# Fitting a nanobody to a gamma-butyrobetaine hydroxylase-like domain

A tryptophan, set in a helix beside strands rich in leucine and valine, is the landmark of this binding site. It belongs to the target, a gamma-butyrobetaine hydroxylase-like N-terminal domain-containing protein from Burkholderiaceae, and the binder facing it is a nanobody of 121 residues. All structures and binding outcomes here are computed rather than measured.

Target sequence: MTAPTELVLDHAARALTLRWADGGTQRIDYARLRRACPCAACRALRRRGMVVVAPADLTLAGVEPVGYGICVAFGDGHARGIYPWAYLAELRDDGENAPIDASCADV

Starting nanobody: QVQLQESGGGLVQPGGSLRLSCAASGFTFDDYVMSWVRQAPGEGREWVSVISEALPRPYYVDSVKGRFTIARDNVKNTLYLLMDSLKSDDTAVYYCAKDVLDDDDILKFYWGQGTQVTVSS

Backbone model:
Amino acid sequence: MTAPTELVLDHAARALTLRWADGGTQRIDYARLRRACPCAACRALRRRGMVVVAPADLTLAGVEPVGYGICVAFGDGHARGIYPWAYLAELRDDGENAPIDASCADV
Amino acid sequence: QVQLQESGGGLVQPGGSLRLSCAASGFTFDDYVMSWVRQAPGEGREWVSVISEALPRPYYVDSVKGRFTIARDNVKNTLYLLMDSLKSDDTAVYYCAKDVLDDDDILKFYWGQGTQVTVSS
Repeated sequence: MTAPTELVLDHAARALTLRWADGGTQRIDYARLRRACPCAACRALRRRGMVVVAPADLTLAGVEPVGYGICVAFGDGHARGIYPWAYLAELRDDGENAPIDASCADV
Repeated sequence: QVQLQESGGGLVQPGGSLRLSCAASGFTFDDYVMSWVRQAPGEGREWVSVISEALPRPYYVDSVKGRFTIARDNVKNTLYLLMDSLKSDDTAVYYCAKDVLDDDDILKFYWGQGTQVTVSS
């Protein structure tokens, strides 16, 4: 719904940190972010009951803001997920099974 | 100092058109992601459209595709939203926004003060 008031990439800890307007903070490991990738291919794997593999030492190749969220490129070469702010907010409360949807770029 | 100032809002009948403008200063305009974001009364903010020189095509939320066009004039440092075929559901305050990931890996957001668009018969 609304953008975070702050988002920080902590590459040493391999996590991102968000601060929300309500003062709440959230920390998401890069590996968890990868497992929760909302792109069409990753959603299809999860619908089939398959686990997206993400090593604990996974790095980010880059992050590009897109207004309503971020597009994330991972060190494993996967760069297909756009993470809307609402989707990121859901990850703080729901564990690892989160839904929906958009791709960052065509492959 | 980053400054964003919207204008061009107003009252319009359904089916009408408006052009919103966002005058930008305090940064190199053509190097940043710029957005139009709207907020209707009692609702959250909705990203309407996003443009960046790094992106091959602008983003539009589904409800405005084919009706709205985002454009950027780098000479005038102005972002535009051309709105056609306006509907009552488009009634909102429209904000110009800029976001950037800085050299310290901190994502920062800048907002204008907004311009009101009212679509009413």

Numbering runs sequentially along each chain and follows no antibody scheme. Every substitution is in the binder, and the target's residues are labelled as such.

In the starting model, the binder's CDR3 loop lies along a target strand, with backbone hydrogen bonds from D105 to target L9 and from L107 to target L7. Binder residues W47, L107 and F109 gather around the tryptophan, target W85. This design is the first running best.

## 1. Candidate Y32S+D99A+I106T

Y32 has no steady partner, D99 hydrogen-bonds to the backbone of target G67, and I106 rests on target E6 and V8. If Y32S+D99A+I106T is made, the nanobody is predicted to bind worse. No reliable pose emerges. Alanine cannot supply a side-chain hydrogen bond, which makes D99A a suspect, but the three effects cannot be separated.

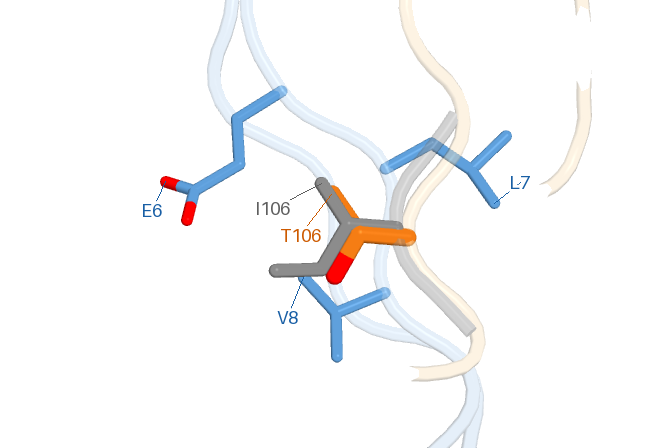
I106T beside target E6, L7 and V8, with the old side chain gray, the new one orange and target residues blue. Dashes in these pictures mark polar contacts in a single prediction; the text goes by what most predictions agree on, which may be fewer bonds.

## 2. Candidate V33F+A54K+Y59W

V33 grazes target P65 and G67, A54 just reaches target E64, and Y59 lies against target Y68. Given V33F+A54K+Y59W, the variant is expected to fall short of the running best in binding. Its placement is uncertain. All three side chains grow, so crowding may outweigh any attraction between the lysine and target E64.

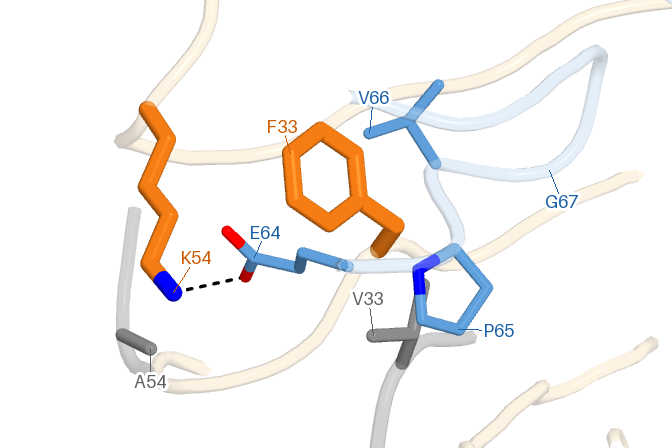
V33F and A54K with target E64, P65, V66 and G67.

## 3. Candidate L101F

L101, in CDR3, leans on target L9. For the L101F variant, predicted affinity rises relative to the running best. The phenylalanine keeps target L9 and adds target L7, V63, P65 and I70. Elsewhere V50 gains target Y68 and D99 gains target P65, while F109 leaves target P4. The broad ring probably fills a nonpolar hollow that leucine cannot span. L101F is carried forward.

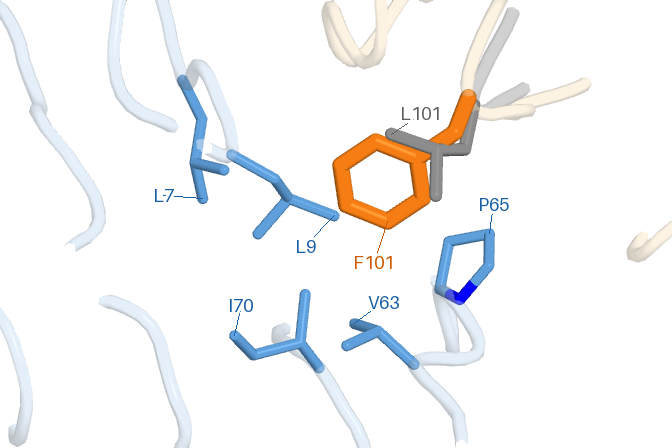
L101F among target L7, L9, V63, P65 and I70.

## 4. Candidate S35I+P56N

S35 makes glancing contact with target G67, and P56 in CDR2 sits against target V107. Should the binder carry S35I+P56N, its computed affinity will fall sharply. The model finds no dependable pose. Isoleucine may be too bulky near the target backbone, or the loop may miss proline's rigidity and nonpolar surface.

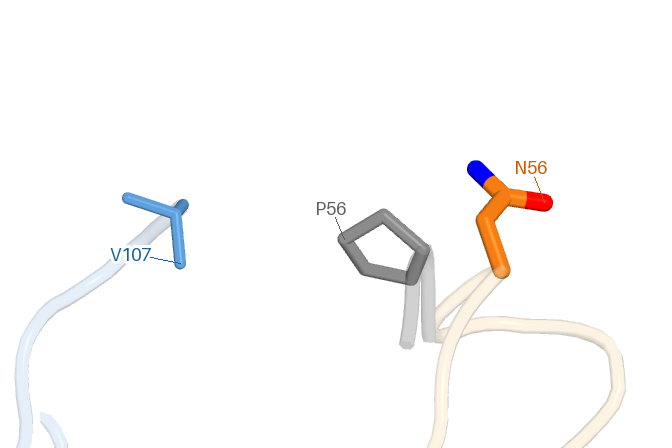
P56N near target V107, with the variant laid onto the earlier design's pose.

## 5. Candidate V33A+I106T

In the running best, V33 presses on target P65 and V66, and I106 on target V8. If V33A+I106T is made, the nanobody is predicted to bind better. A33 only brushes the same partners, and T106 keeps target V8, so the contacts do not explain the gain. Alanine may ease a tight fit, or threonine may suit a partly exposed position. Both substitutions are carried forward.

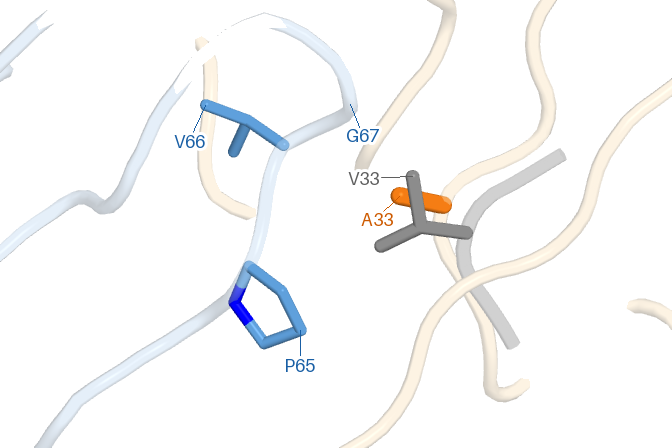
V33A with target P65, V66 and G67.

## 6. Candidate F101Y+F109S

F101 nests among target L7, L9, V63, P65 and I70, while F109 meets target A3 and W85. Given F101Y+F109S, binding is expected to fall far short of the running best. With no trustworthy pose, the cause can only be inferred: tyrosine would push a hydroxyl into nonpolar surroundings, and serine would remove a ring from beside the target tryptophan.

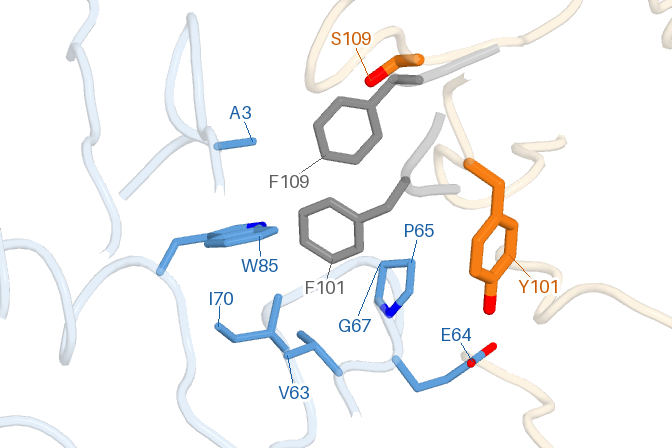
F101Y and F109S laid onto the earlier pose, near target A3, V63, P65, I70 and W85.

## 7. Candidate Y59N+D99N+F109Y

Y59 touches target Y68, D99 touches target P65 and bonds to the backbone of target G67, and F109 contacts target A3 and W85. For the Y59N+D99N+F109Y variant, modelled affinity falls. New hydrogen bonds join N59 to target Y68, Y109 to the backbone of target P4, and S52 to target E64. However, N99 loses target G67, Y109 loses target W85, and W47 loses target A3. The added bonds, which compete with water, apparently do not repay those losses.

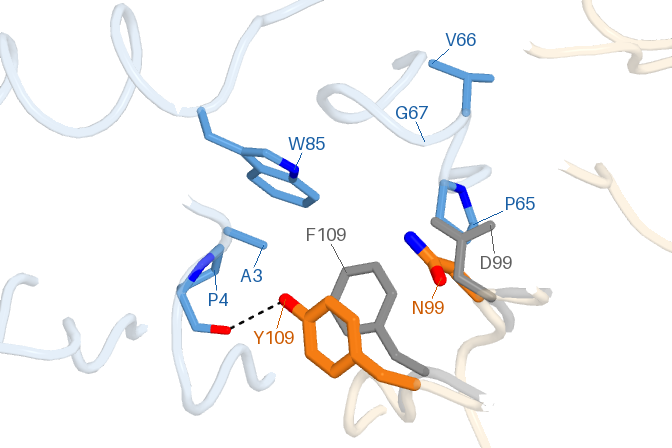
F109Y and D99N with target A3, P4, P65, G67 and W85.

## 8. Candidate Y32S+E53R+V100T

Neither Y32 nor E53 has a lasting target contact, and V100 only skims target P65. Should the binder carry Y32S+E53R+V100T, its affinity is predicted to rise. R53 lies against target E64 and forms a salt bridge with it, while S32 and T100 add no contacts. A33 settles onto target P65, and S52 bonds to that residue's backbone and meets target V66. The charge reversal is the likeliest contributor, though it is not isolated here. All three substitutions are carried forward.

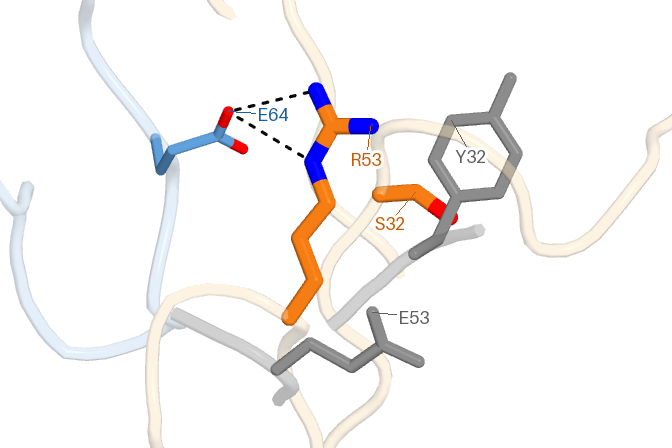
E53R and Y32S, shown with target E64.

## 9. Candidate S52F+R53E+L107I

S52 bonds to the backbone of target P65, R53 pairs with target E64, and L107 contacts target L7 and W85. If S52F+R53E+L107I is made, the nanobody is predicted to bind far worse. No convincing pose remains. Each change has a plausible cost: phenylalanine lacks serine's hydroxyl, glutamate faces a like charge, and isoleucine branches close to a paired backbone.

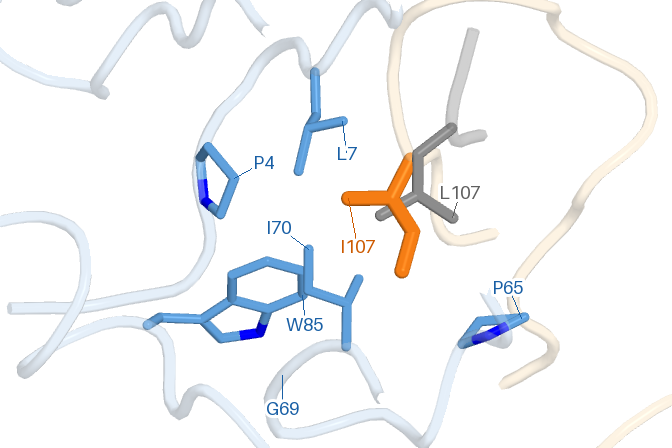
L107I laid onto the earlier pose, among target P4, L7, P65, I70 and W85.

## 10. Candidate V50L+A54V+D99R

V50 rests on target V66 and Y68, A54 on target E64 and C71, and D99 engages target P65 and G67. Given V50L+A54V+D99R, the variant is expected to trail the running best in binding by a wide margin. It cannot be placed with confidence. Larger side chains may overfill this closely fitted region, and arginine also reverses the charge at position 99.

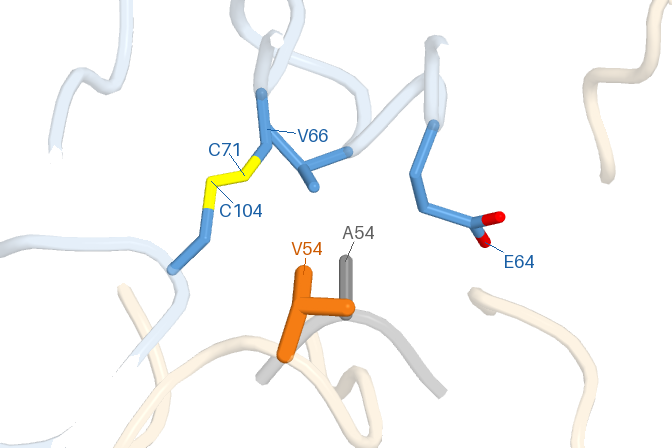
A54V with target E64, V66, C71 and C104.

## 11. Candidate K108R

K108 lies in CDR3 without a steady target contact. For the K108R variant, predicted affinity stays about level. Arginine finds no partner either, and an exchange that preserves charge away from the contact surface presumably changes little. The running best keeps its lysine.

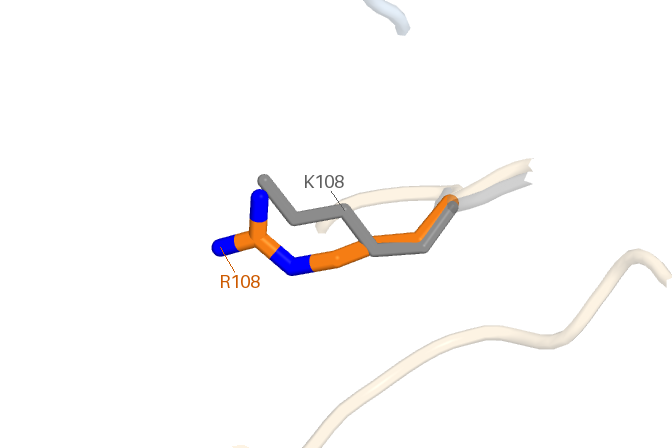
K108R, with no target residue close enough to be drawn.

## 12. Candidate D105G

D105 lies against target L9, and their backbones share a hydrogen bond. Should the binder carry D105G, its computed affinity will fall. Glycine keeps the bond but loses the packing. Farther away, A33 parts from target P65 and V66, and S52 loses its bond to target P65. A more flexible CDR3 may loosen the seating of the neighbouring loops.

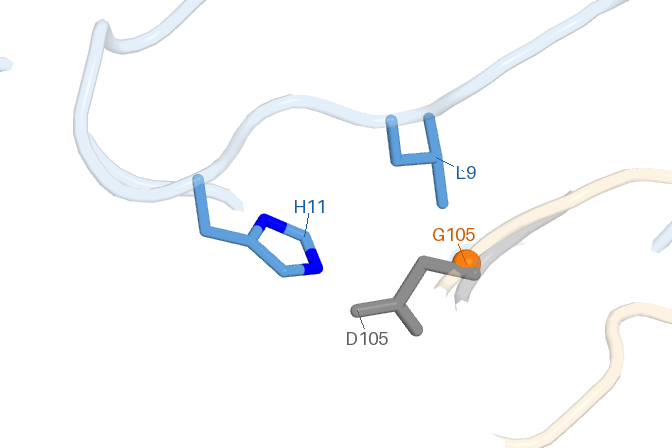
D105G beside target L9 and H11.

## 13. Candidate R53I+K108R

R53 forms the salt bridge with target E64, whereas K108 has no regular partner. If R53I+K108R is made, the nanobody is predicted to bind worse. Neither new residue holds onto the target, and the A33 packing and S52 hydrogen bond disappear. Because K108R alone is about neutral, the loss of R53 and its charge pairing is the probable cause.

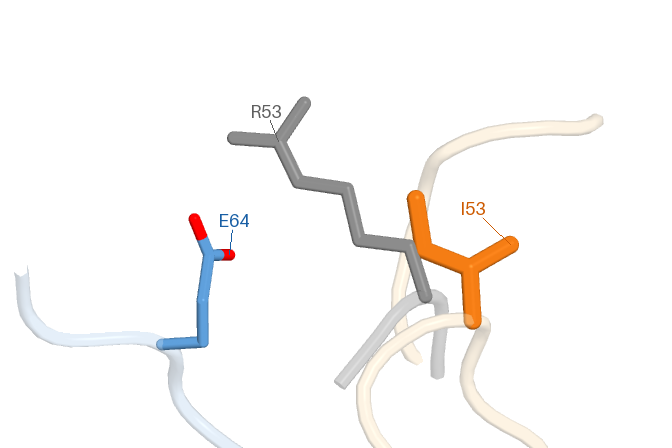
R53I with target E64.

## 14. Candidate S52Q+D105G+F109L

S52 engages target P65 and V66, D105 target L9, and F109 target A3 and W85. Given S52Q+D105G+F109L, binding is expected to fall far below that of the running best. Q52 and G105 keep their hydrogen bonds but lose their packing, and L109 has no steady contact. R53 also releases target E64, and A33 leaves target V66. Hydrogen bonds alone seem unable to sustain the fit once the surrounding side chains disengage.

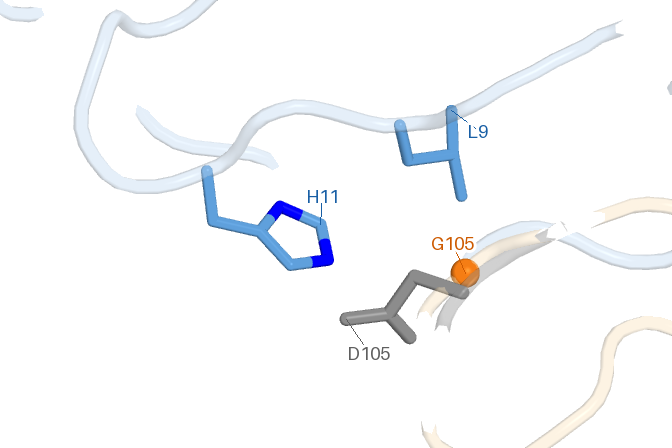
D105G with target L9 and H11.

## 15. Candidate A33V+R53E

A33 sits on target P65 and V66, and R53 pairs with target E64. For the A33V+R53E variant, which restores two starting residues, predicted affinity falls. Valine keeps alanine's partners, but glutamate finds none. S52 loses target P65 and V66, and A54 loses target C71. Repulsion between the two glutamates may displace CDR2, although valine could share the blame.

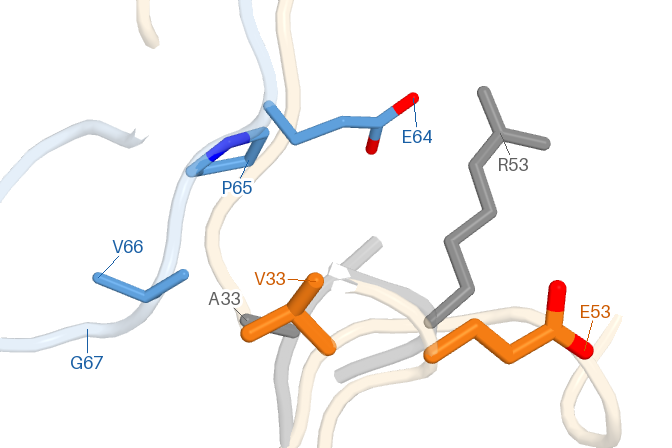
A33V and R53E with target E64, P65, V66 and G67.

## 16. Candidate A54V+L107Y

A54 contacts target E64 and C71, while L107 touches target W85 and both packs against and bonds to target L7. Should the binder carry A54V+L107Y, its affinity is expected to fall. Those contacts all survive, and Y107 adds target P65, but the A33 packing and S52 hydrogen bond are lost. Extra bulk at either position may prop the surfaces apart elsewhere.

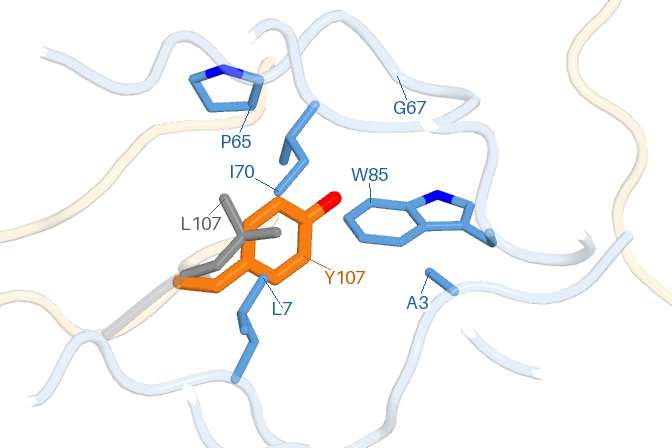
L107Y among target A3, L7, P65, I70 and W85.

## 17. Candidate V50E+R53S+F101I

V50 meets target V66 and Y68, R53 pairs with target E64, and F101 spans target L7, L9, V63 and P65. If V50E+R53S+F101I is made, the nanobody is predicted to bind much worse. No pose is credible. Burying a charge, giving up the salt bridge and removing the ring could each contribute.

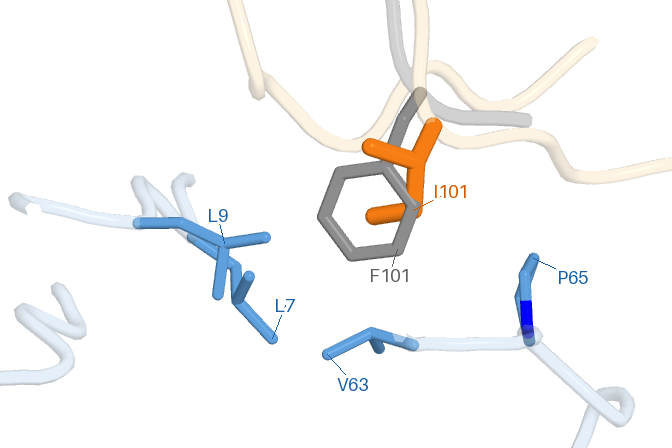
F101I with target L7, L9, V63 and P65.

## 18. Candidate D99P+F101L

D99 touches target P65 and bonds to target G67, while F101 covers target L7, L9, V63 and P65. Given D99P+F101L, the variant is expected to bind far less well than the running best. P99 keeps only the packing, and L101 scarcely reaches target L9. A33 loses target P65, and S52 loses target P65 and V66. The result fits the advantage of phenylalanine in candidate 3, with proline possibly adding strain as well as costing a hydrogen bond.

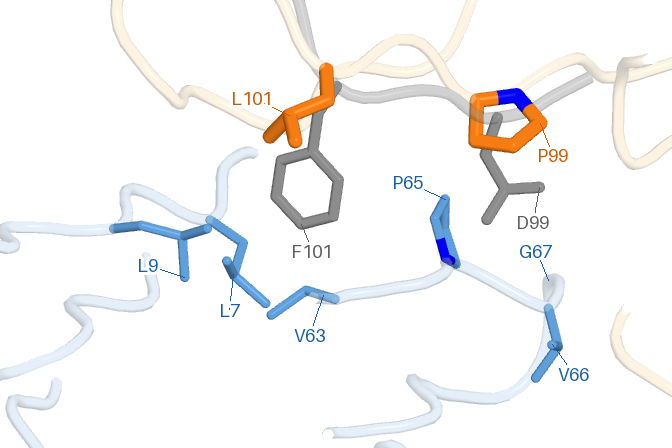
F101L and D99P with target L7, L9, V63, P65 and G67.

## 19. Candidate R57Y+Y59V

R57 lightly touches target V107, and Y59 rests on target Y68. For the R57Y+Y59V variant, modelled affinity falls. Y57 has no steady partner, and V59 still reaches target Y68, but the A33 packing and S52 hydrogen bond again vanish. A shift in CDR2 is possible, though the contacts do not reveal which substitution is responsible.

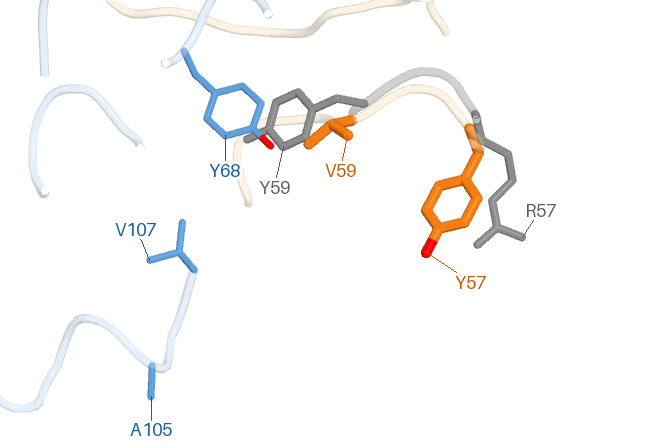
Y59V and R57Y with target Y68, A105 and V107.

## What the target asks of a binder

The overall best is candidate 8, which differs from the start by Y32S+V33A+E53R+V100T+L101F+I106T. It is predicted to bind far better than the starting nanobody, and its interface is modelled with moderate confidence.

Final nanobody: QVQLQESGGGLVQPGGSLRLSCAASGFTFDDSAMSWVRQAPGEGREWVSVISRALPRPYYVDSVKGRFTIARDNVKNTLYLLMDSLKSDDTAVYYCAKDTFDDDDTLKFYWGQGTQVTVSS

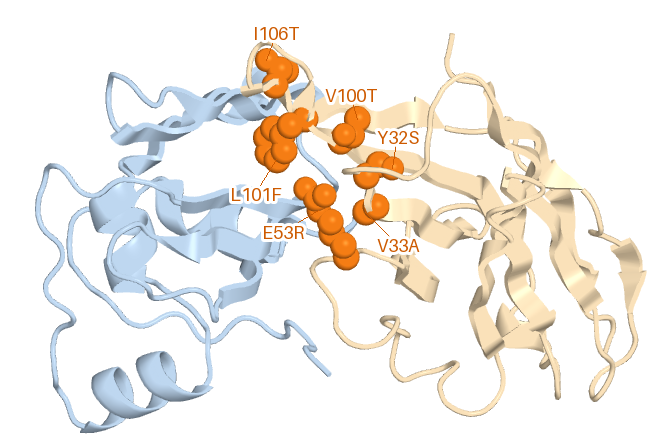
The whole final complex, with the target pale blue, the binder pale orange and side chains that differ from the start as orange spheres.

The predictions most clearly favor phenylalanine at binder position 101, over the nonpolar patch of target L7, L9, V63 and P65, and arginine at 53, opposite target E64. They also favor aspartate over glycine at 105, where the binder joins L107 in pairing its backbone with the target strand.

Other preferences are less certain because they rest on combined substitutions. They point to leucine at 107 and phenylalanine at 109 around target W85, aspartate at 99 for the backbone of target G67, and valine at 50 and tyrosine at 59 against target Y68. Small residues at binder positions 33, 52 and 54 appear to let the loops lie close to target E64, P65 and V66. Framework W47 also carries the interface, against target G67, Y68 and W85, though it is never varied.

The predictions argue against negative charge facing target E64, added bulk where the loops fit closely, and smaller or more polar replacements for the binder's F101 and F109. They favor keeping this whole fit intact over gaining an extra hydrogen bond or contact at its expense.